# Interface substitutions in a nanobody against a colicin immunity domain protein

The starting design is a 122-residue nanobody modelled against the helices and an adjoining loop of an Amycolatopsis colicin immunity domain-containing protein. All structures and effects described here are predicted, and none is measured. Numbering is sequential along each chain, without an antibody scheme.

Target: MSTRDRPARRDLVGYVELIDRFVGREIDAGLFEAEYLRMVKDDEVMHGDPAFGAIDELFFHVDEYFVLPDASADDRARAEEALRARARAAGEKLRVLRTQPRNLDVS

Starting design: QVQLVESGGGLVQAGGSLRLSCAASGSISDIYSMGWYRQAPGKQRELVAVIYSGGRTRYADSVEGRSTISSDNAKNTVYLQLSSLKPEDTAVYYCNAKSLIEGGILRTVHYWGQGTQVTVSS

Computed backbone of the complex, before any changes:
């Protein structure tokens, strides 16, 4: 039994939680976009880290997300679901990176 | 509300240049970014360039090195300079403004201009 089962990357917790809320439909795309962009803007550390790659990839999709003013309900739903799929993929990557073997004490 | 008025579109020969302008008015204090998107017939609307309130810019790969986005904050206007134009750049170009706050609430809202046609003849 591991007593060292803590999140390896506390800096990723906020991203994973926000993504999960959007994927789980607890918040809509507008709130997700605002929160995500705000979180990336406030984040000071983005160096050569695979987690930054996943965060930055999703950032591009979030920042490019838009719905035409006269879009139909179907078009709005399609755009939101496309963004949700991107968020889900990013969440899966971040969850793996958060739990990547911080090789629990082998000694 | 934010209103966006585009200008500068038209017919241009391949290899030429064009400058698009977008003037913003209304409740502009909360604008996070302004930028340009384009949509060619039969294609999805795509980002061309964006400038953030702090002055940082970002460009789509397809126009990197051939475009410059800039702002004149005194006039609340952003410009997109396109050069070395190609027929593939033919599209309706839309100004976009993004705010992360709507009515005091953290929520993304987008504002769009009417679009301006750019046609590049070969």
């Amino acid at each position: 039994m591991s007593t060292r089962d803590r999140p390896a990357r506390r800096d990723l917790v906020g991203y994973v939680e926000l993504i999960d809320r959007f994927v789980g439909r607890e918040i809509d795309a507008g709130l997700f976009e605002a929160e995500y962009l705000r979180m990336v803007k406030d984040d000071e550390v983005m160096h050569g880290d695979p987690a930054f790659g996943a965060i930055d990839e999703l950032f591009f999709h979030v920042d490019e997300y838009f719905v035409l003013p006269d879009a139909s309900a179907d078009d709005r739903a399609r755009a939101e679901e496309a963004l949700r799929a991107r968020a889900r993929a990013a969440g899966e990557k971040l969850r793996v990176l958060r739990t990547q073997p911080r090789n629990l004490d082998v000694s | 509300q934010v209103q966006l008025v585009e200008s500068g579109g038209g017919l241009v020969q391949a290899g030429g240049s064009l400058r698009l302008s977008c003037a913003a008015s209304g409740s502009i204090s909360d604008i996070y970014s302004m930028g340009w998107y384009r949509q060619a017939p039969g294609k999805q609307r795509e980002l061309v360039a964006v400038i953030y309130s702090g002055g940082r810019t970002r460009y789509a790969d397809s126009v990197e090195g051939r475009s410059t986005i800039s702002s004149d904050n005194a006039k609340n206007t952003v410009y997109l300079q396109l050069s070395s134009l190609k027929p593939e750049d033919t599209a309706v170009y839309y100004c976009n403004a993004k705010s992360l706050i709507e009515g005091g609430i953290l929520r993304t809202v987008h504002y769009w201009g009417q679009g301006t046609q750019v046609t590049v003849s070969s």

In CDR3, Lys98 forms salt bridges with target Glu33 and Asp63, while Leu100 and Leu106 rest on the target helix spanning Ala34 to Arg38. Tyr32 of CDR1 meets the same helix. In CDR2, Tyr52 and Arg58 lie against target Phe59 and Phe60, and framework Trp112 covers target Phe66. Each variant is compared with the template, the best design up to that point.

## V50A/R56Q/L100F

V50A/R56Q/L100F comes out behind in the prediction. In CDR2, Ala50 loses a marginal touch on target Asp63, and Gln56 hydrogen-bonds to target Asp56. Phe100 contacts target Lys41 instead of Leu37. The pose shifts and Leu106 leaves target Ala34 and Glu35, suggesting a looser grip on that helix.

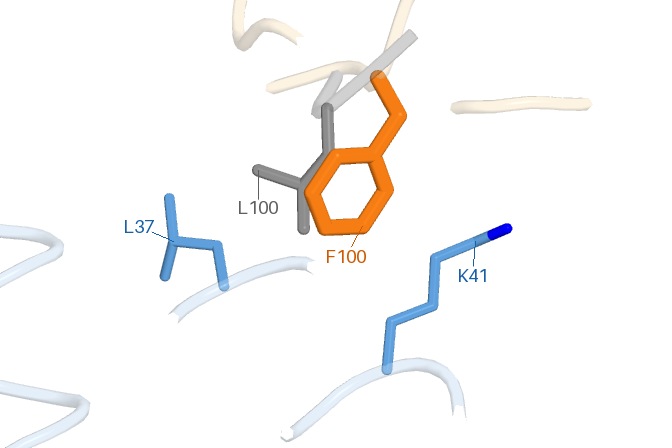
L100F near target Leu37 and Lys41, with the old binder overlaid on the new pose (old side chain gray, new orange, target blue). Each close-up shows one of several predicted models, with close polar atoms joined by dashes; the text goes by what most predictions agree on, which may be fewer bonds.

## H110D

H110D is predicted to diminish binding sharply. His110 of CDR3 lies against target Phe66, and no reliable pose emerges with aspartate. Lost ring packing could contribute, but the starting contacts alone do not explain the result.

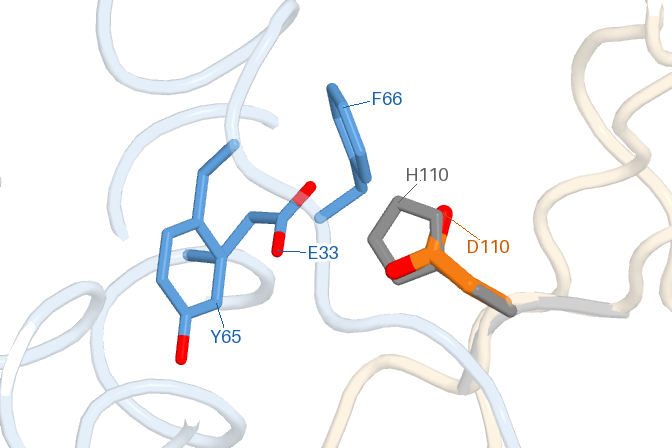
H110D overlaid on the template pose, with target Glu33, Tyr65 and Phe66.

## R58W/K98R/R107N

R58W/K98R/R107N is much less likely to bind, by the model, and its placement is uncertain. Tryptophan cannot keep Arg58's salt bridge to target Glu64, and arginine may fit poorly where Lys98 sits between two acids. Arg107 of CDR3 only grazes target Ala34 in the template.

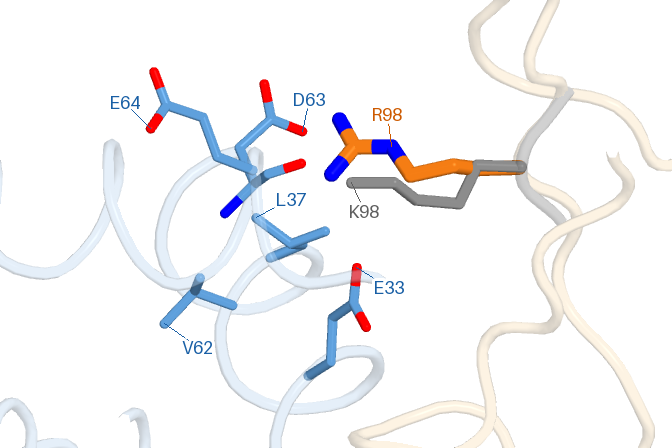
K98R overlaid on the template pose, with target Glu33, Leu37 and Asp63.

## Y52D/I101W/T108N

The prediction puts Y52D/I101W/T108N far behind. No convincing complex forms, perhaps because an acid replaces the Tyr52 ring that covers target Phe59 and hydrogen-bonds to Asp63. The CDR3 changes may also matter: Thr108 touches target Glu33, though Ile101 has no persistent partner.

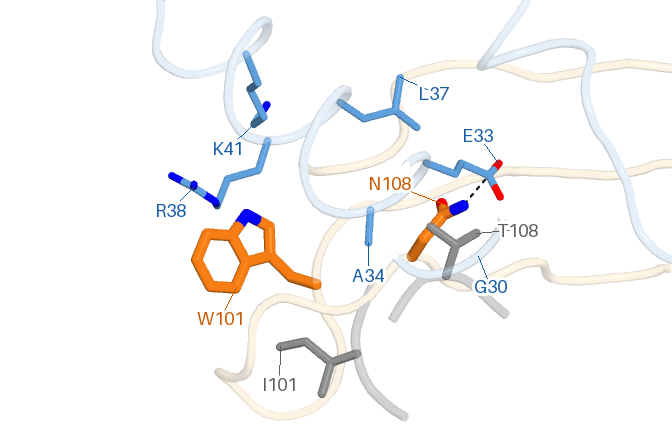
T108N and I101W, with target Glu33, Ala34, Leu37 and Arg38.

## V50I/L100S

With V50I/L100S, predicted binding falls steeply. Ile50 enlarges a residue at the edge of target Asp63, and small, polar Ser100 is a poor replacement for leucine against target Leu37. Without a dependable pose, either could be responsible.

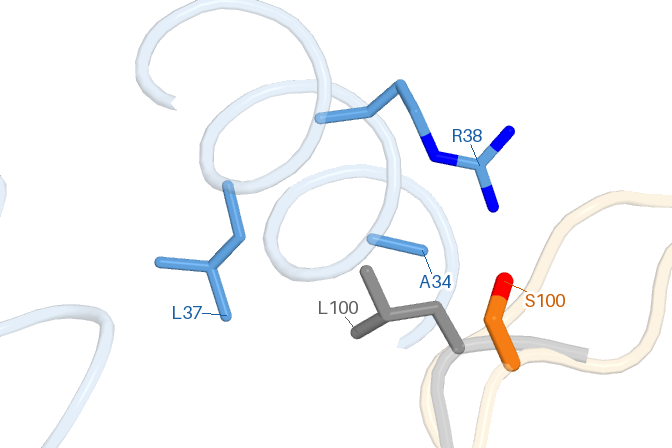
L100S overlaid on the template pose, with target Ala34, Leu37 and Arg38.

## T108D

T108D alone is less likely to bind, by the model. The pose becomes uncertain. Thr108 rests on target Glu33, so an aspartate packed there could be repelled.

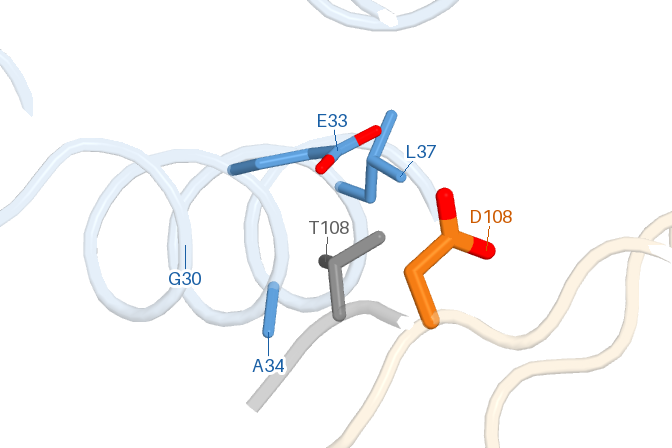
T108D, with target Gly30, Glu33 and Ala34.

## Y32S/T108G

Y32S/T108G is predicted to diminish binding. Ser32 gives up the tyrosine's contacts with target Leu37 and Lys41. Gly108 trades packing on target Glu33 for a backbone hydrogen bond to Gly30, apparently too little compensation.

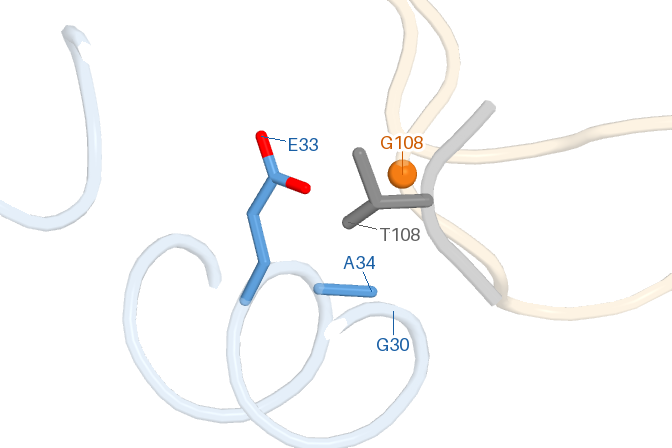
T108G, with target Gly30, Glu33 and Ala34.

## K98L/L100S

K98L/L100S trails far behind in the prediction and cannot be placed reliably. Leucine cannot reproduce Lys98's salt bridges or its hydrogen bond to the target Asp63 backbone, while Ser100 offers little cover for target Leu37.

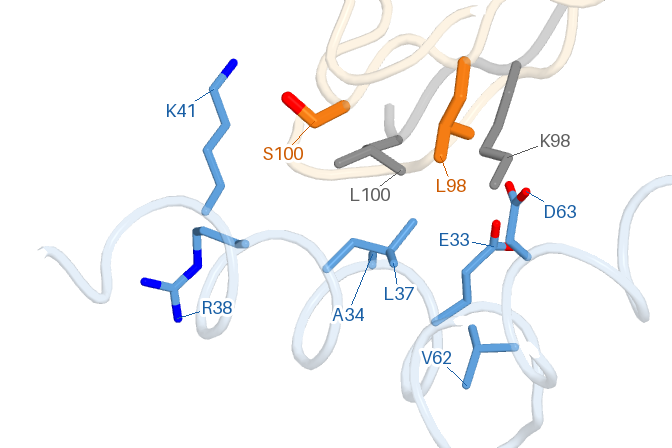
K98L and L100S, with target Glu33, Leu37 and Asp63.

## K98H/T108Y

The model makes K98H/T108Y much less likely to bind. Its pose is unresolved. Histidine, shorter than lysine and mostly neutral, probably cannot bridge target Glu33 and Asp63, and Tyr108 may crowd Glu33.

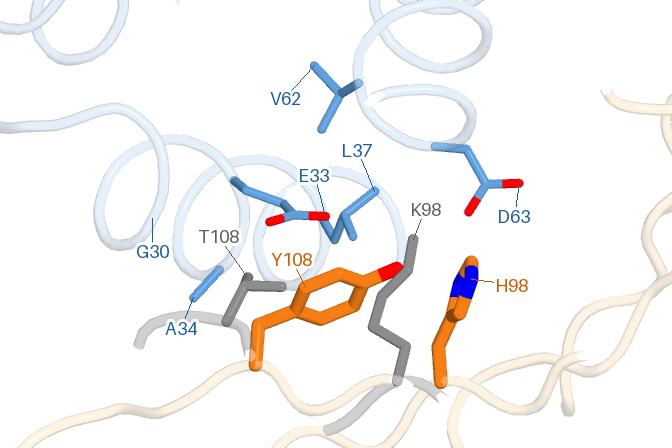
T108Y and K98H, with target Glu33, Ala34 and Asp63.

## V50N/Y52E/L106I

A large drop in predicted binding follows V50N/Y52E/L106I. No trustworthy pose is found. Glu52 would bring like charge toward target Asp63, near the newly polar Asn50. Isoleucine's branching may also alter the fit that Leu106 has on target Ala34, Glu35 and Arg38.

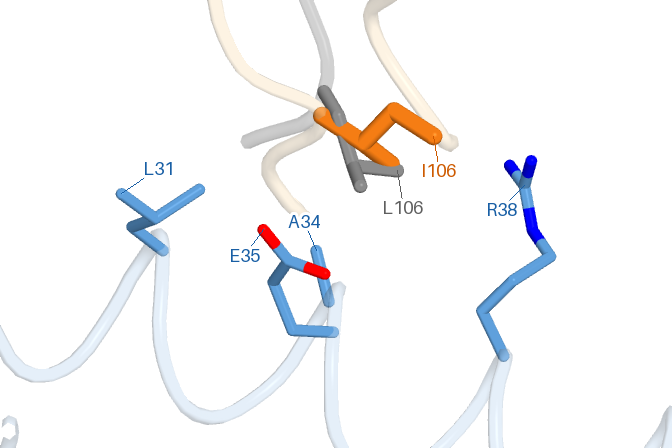
L106I overlaid on the template pose, with target Ala34, Glu35 and Arg38.

## Y32F/S99L/T108A

Y32F/S99L/T108A comes out ahead in the prediction and becomes the template. Phe32 keeps target Leu37 and Lys41 and adds Phe59, while Ala108 touches Ala34 as well as Glu33. Position 99 in CDR3 still has no lasting contact, and binder Glu102 gains a salt bridge to target Arg38. Losing two hydroxyls may allow closer packing, although no substitution is isolated.

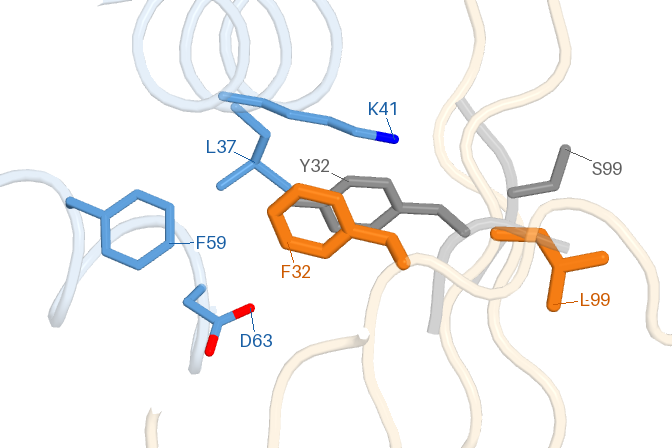
Y32F and S99L, with target Leu37, Lys41 and Phe59.

## R56K/K98Y/E102M

R56K/K98Y/E102M is predicted to diminish binding greatly, and the pose is uncertain. Tyr98 removes the charge between target Glu33 and Asp63, and Met102 cannot form a salt bridge with target Arg38. Lys56 retains the charge that Arg56 now pairs with target Asp56, but has less reach.

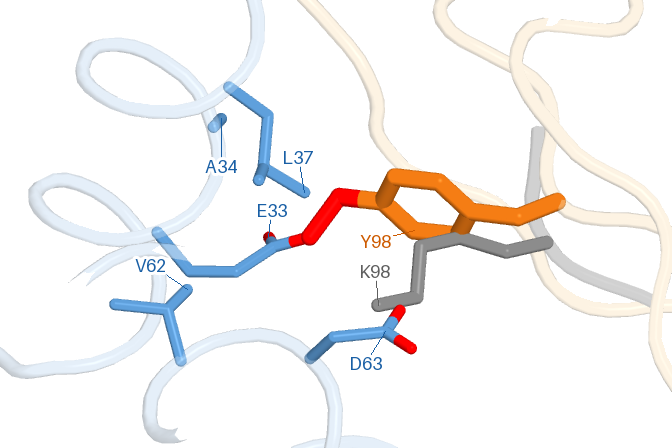
K98Y, with target Glu33, Leu37 and Asp63.

## H110D on the Y32F/S99L/T108A template

Here H110D is predicted to boost binding, and it is carried forward. A histidine that now hydrogen-bonds to target Glu33 gives way to a like charge near it. Lys98 loses its salt bridge and backbone hydrogen bond to target Asp63, instead packing on that residue and bonding to the Tyr65 backbone. These contacts do not readily explain the gain, but the reversal shows how much the surrounding sequence matters.

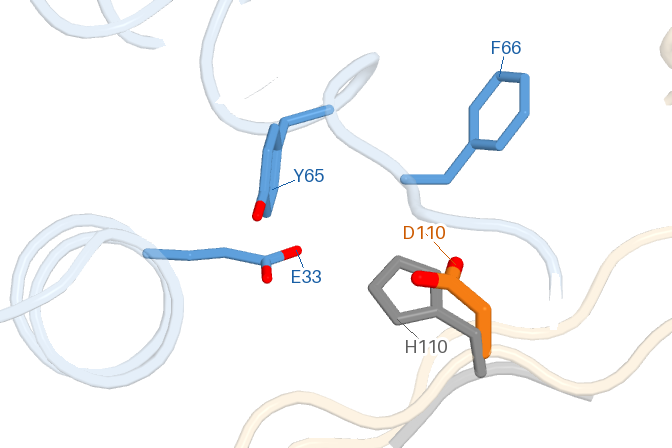
H110D, with target Glu33, Tyr65 and Phe66.

## I31L/F32Y/A108R

I31L/F32Y/A108R falls far behind in the prediction. Position 31 in CDR1 stays out of steady contact, and Tyr32 exchanges the phenylalanine's packing for a hydrogen bond to target Asp63. Arg108 bridges target Glu33 and Asp63, possibly competing with Lys98. The pose shifts, and framework Tyr37 and Arg45 leave target Phe66, so new salt bridges need not mean a better fit.

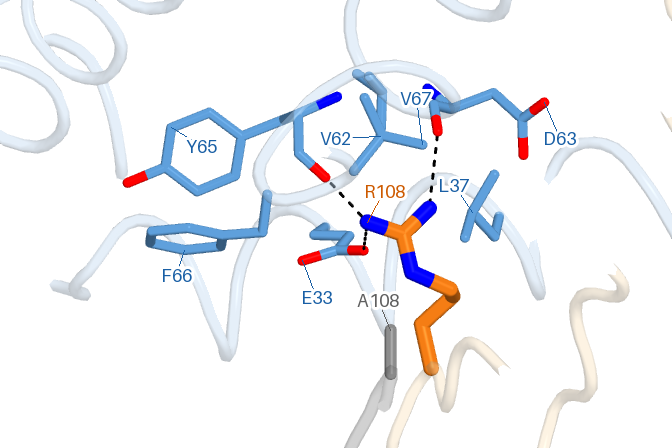
A108R, with target Glu33, Asp63, Tyr65 and Phe66.

## F32Y/R58K/L100T

By the model, F32Y/R58K/L100T is far less likely to bind. It has no well-defined pose. Tyr32 returns a hydroxyl to a largely nonpolar contact, Lys58 shortens the reach toward target Phe60 and Glu64, and Thr100 probably cannot span target Ala34, Leu37 and Arg38 as leucine does.

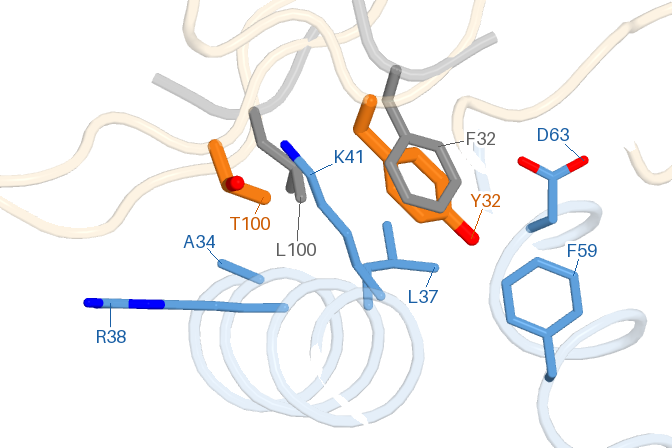
F32Y and L100T, with target Leu37, Arg38, Lys41 and Phe59.

## F32L/R107E

F32L/R107E moves ahead in the prediction and is kept. Leu32 holds target Leu37 and Lys41 but releases Phe59, and Glu107, like the arginine, only brushes target Ala34. Binder Ser33 gains a hydrogen bond to target Asp63 as Tyr52 loses one. Framework Leu47 reaches target Phe60 as Arg56 leaves it, and Arg58 loses its salt bridge to target Glu64. This mixed exchange leaves the cause unclear.

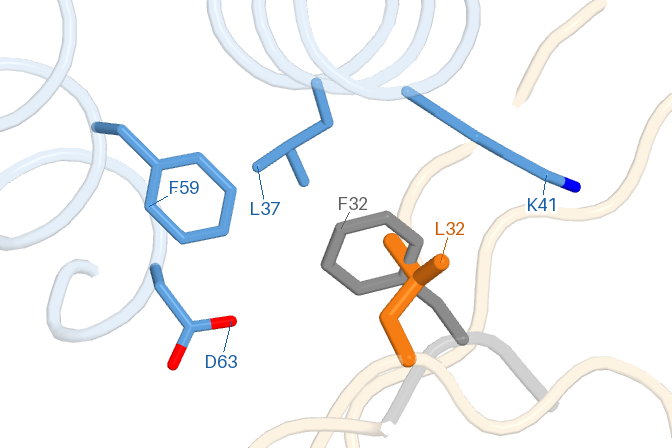
F32L, with target Leu37, Lys41, Phe59 and Asp63.

## What the target favors

The best design overall carries Y32L/S99L/R107E/T108A/H110D. It is far ahead of the start in the prediction, with a confidently modelled interface.

Final design: QVQLVESGGGLVQAGGSLRLSCAASGSISDILSMGWYRQAPGKQRELVAVIYSGGRTRYADSVEGRSTISSDNAKNTVYLQLSSLKPEDTAVYYCNAKLLIEGGILEAVDYWGQGTQVTVSS

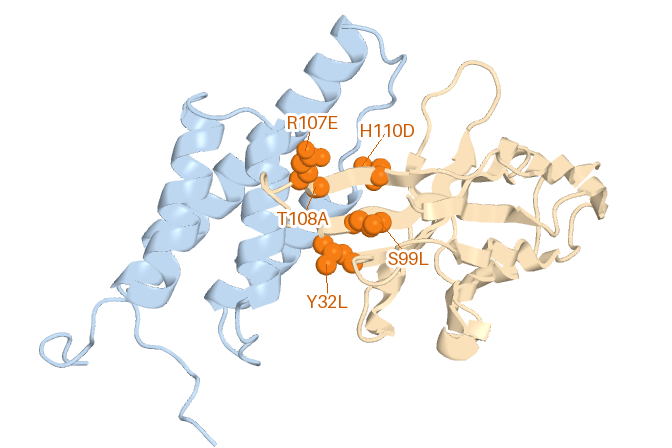
The final complex, with the target pale blue, the binder pale orange and substituted side chains as orange spheres.

The predictions favor nonpolar cover for the target helix from Ala34 to Lys41: leucine or phenylalanine at binder position 32, leucines at 100 and 106, and a small alanine at 108. They favor keeping Lys98 against target Glu33 and Asp63, and Tyr52 against Phe59. Binder Arg56 pairs with target Asp56, Leu47 and Arg58 cover Phe60, and framework Tyr37, Arg45 and Trp112 enclose Phe66.

The predictions disfavor aspartate at 108. Variants that replace Lys98 or Leu100, put an acid at 52 or add bulk at 108 also fall behind, though always with other substitutions present. Aspartate at 110 is favored only once Y32F/S99L/T108A is in place and should not be assumed to transfer to other designs.